Interviewer: The target is an integron-associated effector binding protein domain-containing protein from Lactobacillus, with this sequence: MEKEIAELTFIGKAYPDSLMDANASFAGSNQELENDQVFQDFLAEQGLTDQRASLIVFGPEDFMYWYGVVTDQDVDQPSGLLKFRLPSARVFEAEEQTNAAYFDLPLNFELPKFLDEAGDLGAKFQAGLADSPNPYILRQLDLGSKKLTKSLYL

The starting minibinder is: SNFFEDSNELKLKVLRIYFLIKELIEEDVDEEDFDDEEVEEILEEVVEKYEEYLEERREGRVRESFKEVLRREFSEEELKRILAALVYFLER

A model of the two together, with the target as the first chain:
Amino acid sequence: MEKEIAELTFIGKAYPDSLMDANASFAGSNQELENDQVFQDFLAEQGLTDQRASLIVFGPEDFMYWYGVVTDQDVDQPSGLLKFRLPSARVFEAEEQTNAAYFDLPLNFELPKFLDEAGDLGAKFQAGLADSPNPYILRQLDLGSKKLTKSLYL
Amino acid sequence: SNFFEDSNELKLKVLRIYFLIKELIEEDVDEEDFDDEEVEEILEEVVEKYEEYLEERREGRVRESFKEVLRREFSEEELKRILAALVYFLER
Repeated sequence: MEKEIAELTFIGKAYPDSLMDANASFAGSNQELENDQVFQDFLAEQGLTDQRASLIVFGPEDFMYWYGVVTDQDVDQPSGLLKFRLPSARVFEAEEQTNAAYFDLPLNFELPKFLDEAGDLGAKFQAGLADSPNPYILRQLDLGSKKLTKSLYL
Repeated sequence: SNFFEDSNELKLKVLRIYFLIKELIEEDVDEEDFDDEEVEEILEEVVEKYEEYLEERREGRVRESFKEVLRREFSEEELKRILAALVYFLER
């Protein structure tokens, strides 16, 4: 489903694609941030303890994986974490029910599956990556409701 | 130069350079008392080299990795100072 979304602020850590494990996952990186007391304190201070997100940022030769939280408030990151401002944009959005283990799933299956779900928009996303101003896939999870929202930036 | 403008493209290039330099330098770097102009000068040089590398790679003329470019172009002390500047930029 296509929609317009507002600017979002991503707070967390970024990891190079070379840190994927043998299962093409970032499970170790996710656990590292979950064990990070600065991150946990930030979540509590902002009232975001039930929120998690990952962001895949594609580049010309590789990608980055971000894990953390996303919010519609323009907050500053604490020391030791990174801030990334996602622009307002048109997105293809899909929703499903899951839990936090979703972020540990192999990206080499989950990303192609989502791009296929987006149909022609997924194909255009891949074909346009070299020149894309918005080479992002955002995945947001509310841990309480188990609502996962996946956004393909267009 | 508006190097400190909050540009996603710049931030992502800075992060990629950061990851590469972290692989070259195993030790933590000390915090430095930078002003914005010092950081801009340092980052402008290294980011321009990275952009030139990417263009040469796109054109099929790359003979070495960017990590090798960094190792060849900068001393260990210079890389530590660059890394500190990258952290300063990323945390602001």

Designer: All structures and binding effects here are inferred by computation rather than observed.

Interviewer: The first step mutates the binder's Arg16 to Phe. What happens?

Designer: It is predicted to boost binding. Arg16, in helix 1, forms a salt bridge with the target's Asp62 and rests against Met64. Phe gives up the bridge but lies against the target's Gly59, Asp62, Phe63 and Met64, so covering this patch with a ring seems worth more than the charge pair. Elsewhere, the binder's Leu54 meets the target's Pro60, Arg58 pairs with Asp131, and the backbone of Phe66 hydrogen-bonds to Glu61. This becomes the working design.

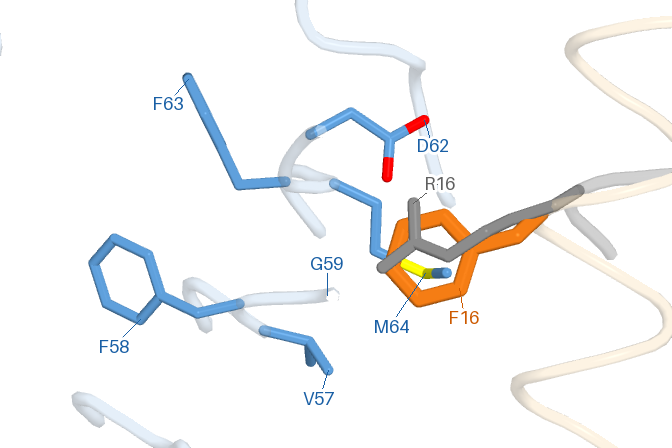
Arg16 to Phe near target Gly59, Asp62, Phe63 and Met64, with the old side chain gray, the new one orange and target residues blue. The close-ups each come from a single predicted structure, whose polar contacts are dashed; some don't hold up in repeat predictions, and the text doesn't count them.

Interviewer: What about Asn8 to Ile, in the same helix?

Designer: The design is far less likely to bind, by the model. Asn8 touches the target's Phe84 and hydrogen-bonds to the backbone of Arg85. With Ile, no reliable bound arrangement emerges, so there are no new contacts to read. Its branched hydrocarbon side chain cannot make that hydrogen bond, which may be the problem. Asn stays.

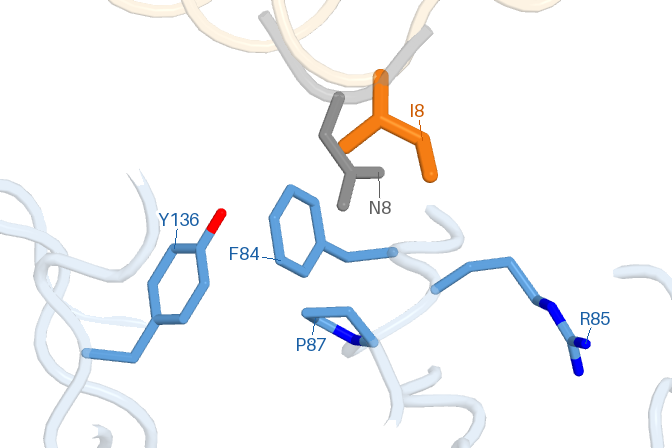
Asn8 to Ile, laid onto the earlier design's pose, near target Phe84 and Arg85.

Interviewer: And Asn8 to Glu?

Designer: Predicted affinity is higher. Glu keeps the contact with the target's Phe84 and the hydrogen bond to the Arg85 backbone, and also nestles against Arg85. A longer polar side chain probably fits this strand better. The binder's Leu12 also gains contact with the target's Tyr136, and its Arg57 with Pro60. Glu8 joins the working design.

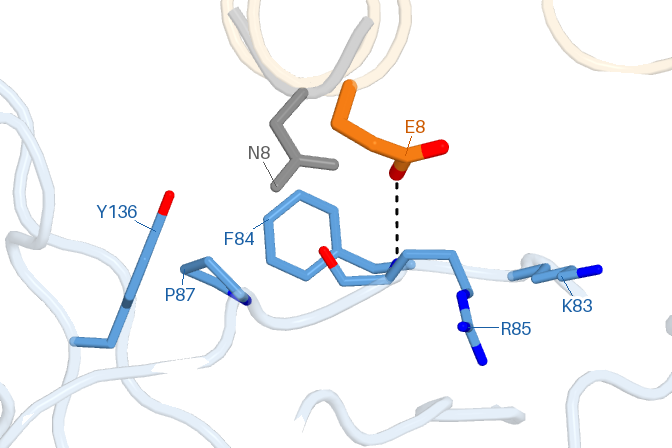
Asn8 to Glu beside target Phe84 and Arg85.

Interviewer: The next step combines Glu9 to Lys, Leu20 to Lys and Tyr53 to Trp. How does it fare?

Designer: Together they are predicted to stabilize the complex. In helix 1, Glu9 has no lasting contact, whereas Lys9 hydrogen-bonds to the target's Tyr136 and the backbone of Pro133. Leu20 only grazes the target's Asp62, while the positive Lys20 forms a salt bridge with it. In helix 2, Trp53 gives up the tyrosine's hydrogen bond to the target's Glu61, but its broader ring covers both Pro60 and Glu61. The binder's Arg57 no longer rests on Glu61. Any of the mutations could contribute, and none can be credited alone. All three are carried forward.

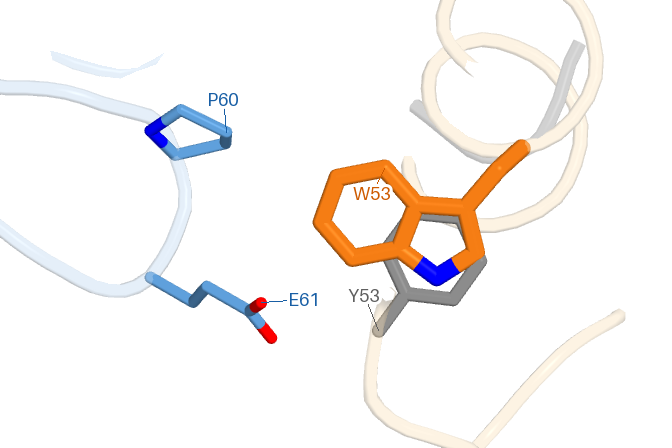
Tyr53 to Trp beside target Pro60 and Glu61.

Interviewer: What does Asp35 to Thr do?

Designer: Predicted binding is about the same. This binder loop position has no steady contact with the target in either form, so removing its charge seems to matter little. The working design keeps Asp.

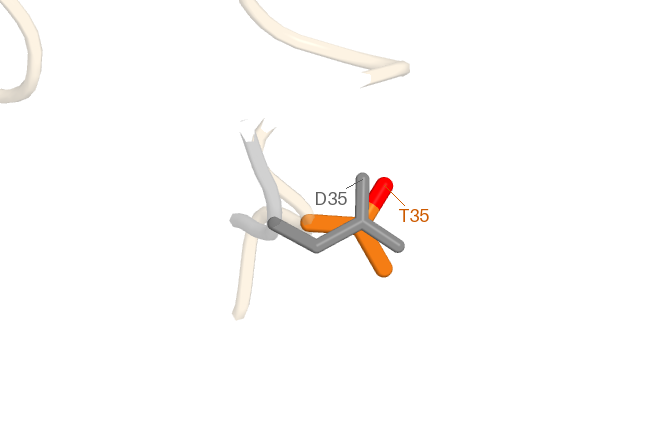
Asp35 to Thr, with no target residue close enough to show.

Interviewer: And Tyr50 to Leu, in helix 2?

Designer: That is predicted to diminish binding. Tyr50 brushes the target's Pro60, and the shorter Leu makes no lasting contact. Helix 1 changes too: the binder's Leu12 loses the target's Met64 and Tyr136, and Phe16 loses Val57, although Phe16 gains Pro60 and Lys20 pairs with Glu61. The cost may come from a shift in how the binder sits, since the direct contact is so slight. Tyr stays.

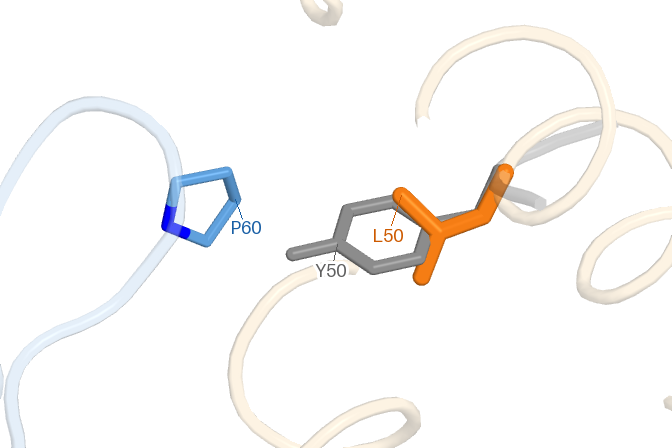
Tyr50 to Leu near target Pro60.

Interviewer: Does reversing a charge, Glu44 to Arg, change anything?

Designer: Predicted affinity hardly moves. Neither side chain at this helix 2 position engages the target, so the charge has no evident partner there. The mutation is set aside.

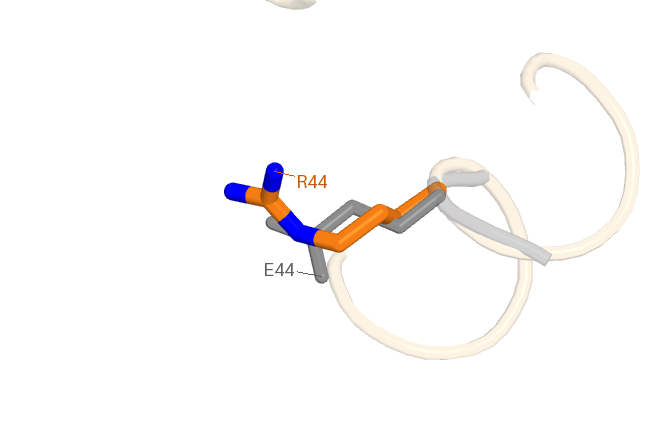
Glu44 to Arg, with no target residue within drawing range.

Interviewer: What about Glu8 to Met, Phe19 to Leu and Leu54 to Tyr together?

Designer: That design is predicted to bind far worse. Met8 only skims the target's Arg85, losing the backbone hydrogen bond and the contact with Phe84. Leu19, in helix 1, touches the same target residues as Phe19, namely Ala14, Tyr15, Pro16 and Met64, though with a smaller side chain. Tyr54, in helix 2, keeps the target's Pro60 and adds a hydrogen bond to the Ala130 backbone. Elsewhere, the binder's Glu23 gains the target's Pro16, but Lys9 loses its hydrogen bonds and Leu12 loses Met64.

Given the Ile result, a nonpolar residue at position 8 is a reasonable suspect, but this step cannot separate the mutations. None is kept.

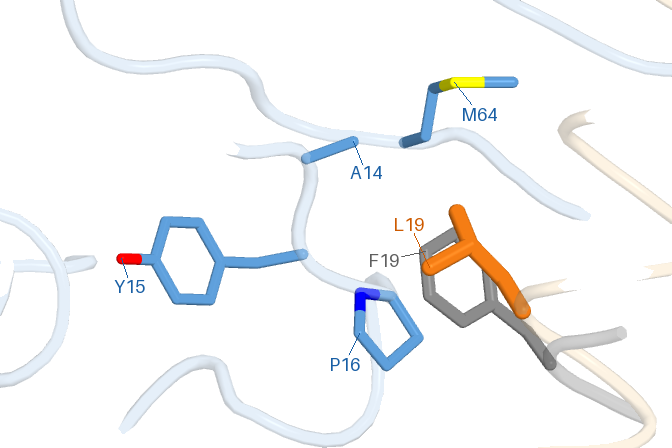
Phe19 to Leu beside target Ala14, Tyr15, Pro16 and Met64.

Interviewer: Next is Glu23 to Asp, in helix 1.

Designer: The model sees essentially no change in binding. Both acids make only glancing contact with the target's Ser18. The binder's Lys20 gains a salt bridge to the target's Glu61, with no clear predicted benefit. Glu23 remains.

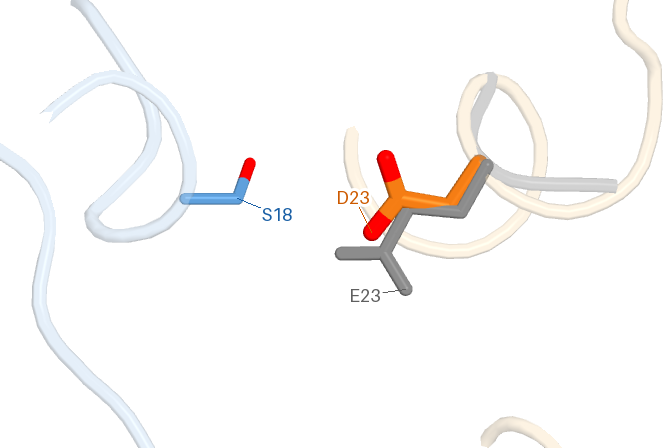
Glu23 to Asp near target Ser18.

Interviewer: And Asp36 to Glu?

Designer: The complex is predicted to be about as stable as before. The mutation lengthens an acid in helix 2, but neither version holds a contact with the target. The working design is unchanged.

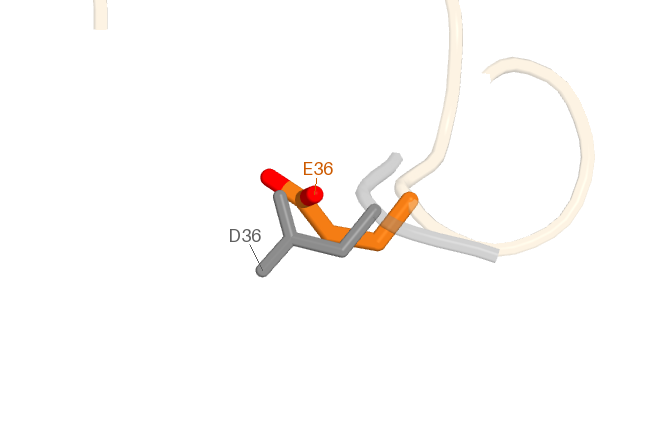
Asp36 to Glu, with no target residue near enough to appear.

Interviewer: How about Glu59 to Arg?

Designer: It is predicted to bind about equally well. Although it follows the binder's Arg58 in helix 2, which pairs with the target's Asp131, position 59 finds no steady partner with either charge. Glu stays.

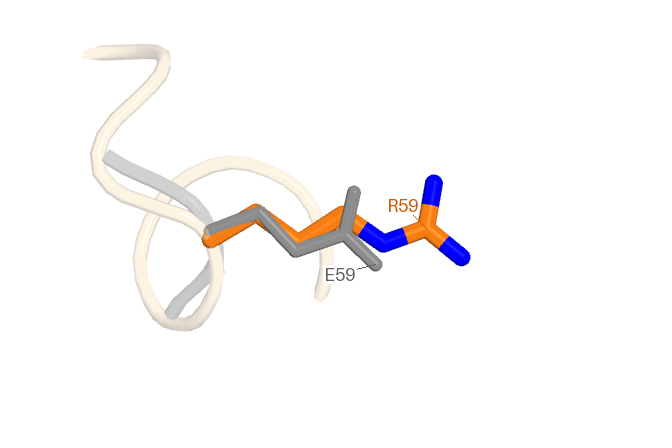
Glu59 to Arg, with no target residue close enough to draw.

Interviewer: What comes of Glu5 to Asp?

Designer: Predicted affinity is much the same. This residue lies in the loop before helix 1, and neither length of acid makes lasting contact with the target. It is not carried forward.

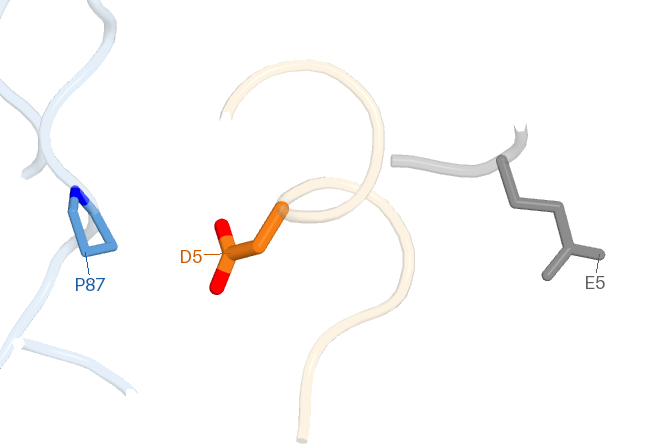
Glu5 to Asp near target Pro87, with the old binder laid onto the new pose.

Interviewer: Back at position 50, what does Tyr50 to Arg do?

Designer: It leaves predicted binding about level. Arg brushes the target's Pro60 as Tyr does, and the binder's Lys20 settles against the target's Asp62. So a ring seems unnecessary here. Tyr and Arg both reach farther than Leu and have polar ends, and either feature might explain the difference. The working design keeps Tyr.

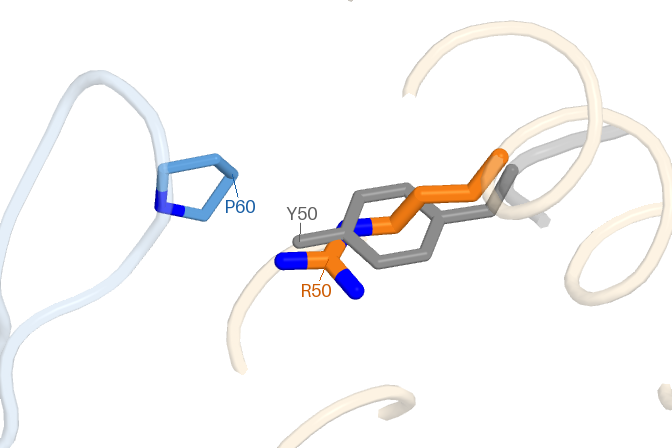
Tyr50 to Arg near target Pro60.

Interviewer: And Glu8 to Gln?

Designer: By the model, it is about as likely to bind. Gln lies against the target's Phe84 and Arg85 and hydrogen-bonds to the Arg85 backbone, just as Glu does. That suggests length and hydrogen bonding matter more than negative charge, even beside an arginine. Glu8 is retained.

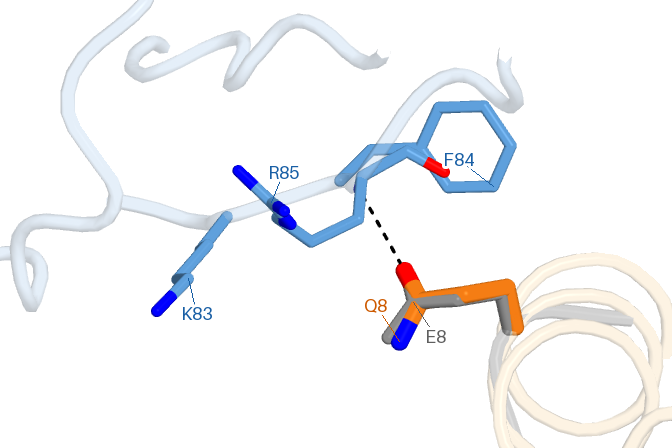
Glu8 to Gln beside target Lys83, Phe84 and Arg85.

Interviewer: What happens with Leu12 to Ile, in helix 1?

Designer: There is little change in predicted affinity. Ile keeps the target's Val57, Met64 and Phe84 but loses Tyr136, and the binder's Lys9 loses its hydrogen bond to that tyrosine. Meanwhile, the binder's Phe4 gains the target's Arg85, and Phe16 gains Phe58. The gains may offset the losses, and this hydrophobic patch appears to accept either shape. Leu stays.

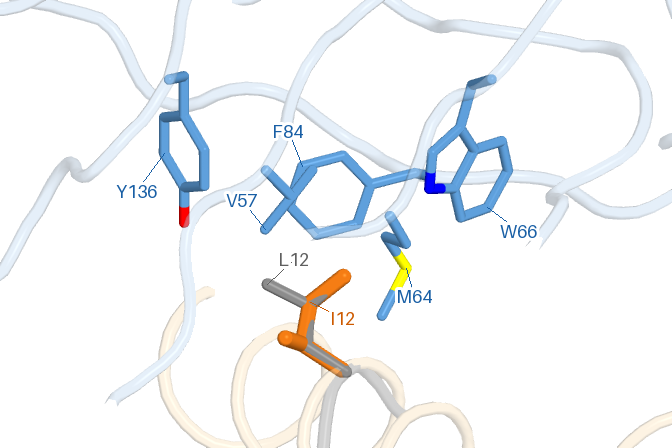
Leu12 to Ile among target Val57, Met64, Phe84 and Tyr136.

Interviewer: And Glu23 to Thr?

Designer: Binding is predicted to stay about where it is. Thr loses the faint contact with the target's Ser18, while the binder's Lys20 leans on the target's Glu61 and forms a salt bridge with it. With Asp and Thr both tolerated, position 23 seems to contribute little. The mutation is not kept.

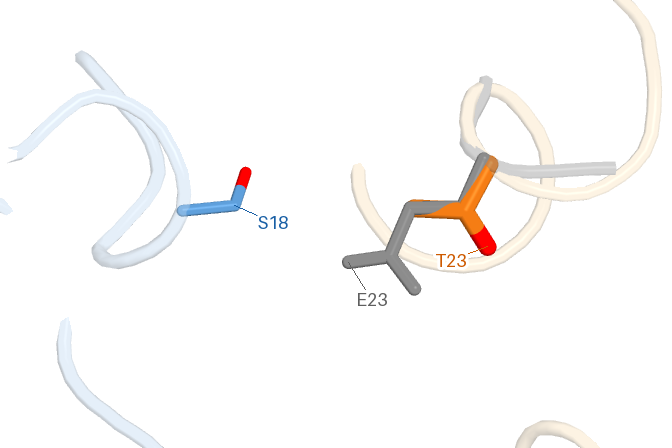
Glu23 to Thr near target Ser18.

Interviewer: Which design comes out best overall?

Designer: The working design from the fourth step, carrying Asn8 to Glu, Glu9 to Lys, Arg16 to Phe, Leu20 to Lys and Tyr53 to Trp. It is predicted to bind far better than the start, and its modelled interface is confident.

Its sequence is: SNFFEDSEKLKLKVLFIYFKIKELIEEDVDEEDFDDEEVEEILEEVVEKYEEWLEERREGRVRESFKEVLRREFSEEELKRILAALVYFLER

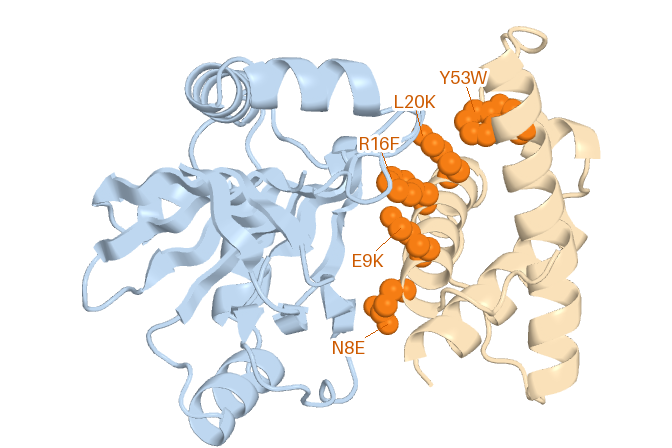
The whole final complex, with the target pale blue, the binder pale orange and side chains that differ from the start as orange spheres.

Interviewer: So what does this target want from a binder?

Designer: The predictions favor a hydrophobic helix face centered on the target's Met64, which the binder's Leu12, Leu15, Phe16 and Phe19 all touch. Position 12 accepts Leu or Ile, and Phe is preferred to Arg at 16. Leu15 also reaches the target's Trp66 and Leu82, though it is never varied.

Around that face, they favor polar partners. Position 8 does best with Glu or Gln, hydrogen-bonding to the backbone of the target's Arg85, while the binder's Lys11 bonds to the backbone of the target's Lys83. Lysines at 9 and 20 and Trp at 53 are favored as a set, reaching the target's Pro133 and Tyr136, its Asp62, and its Pro60 and Glu61, respectively. Helix 2 adds Leu54 against the target's Pro60 and Arg58 opposite its Asp131, and position 50 takes Tyr or Arg.

The predictions argue against Ile at 8, Leu at 50, and the combination of Met8, Leu19 and Tyr54. The mutations tried at binder positions 5, 23, 35, 36, 44 and 59, which have little or no contact with the target, offer no clear predicted gain.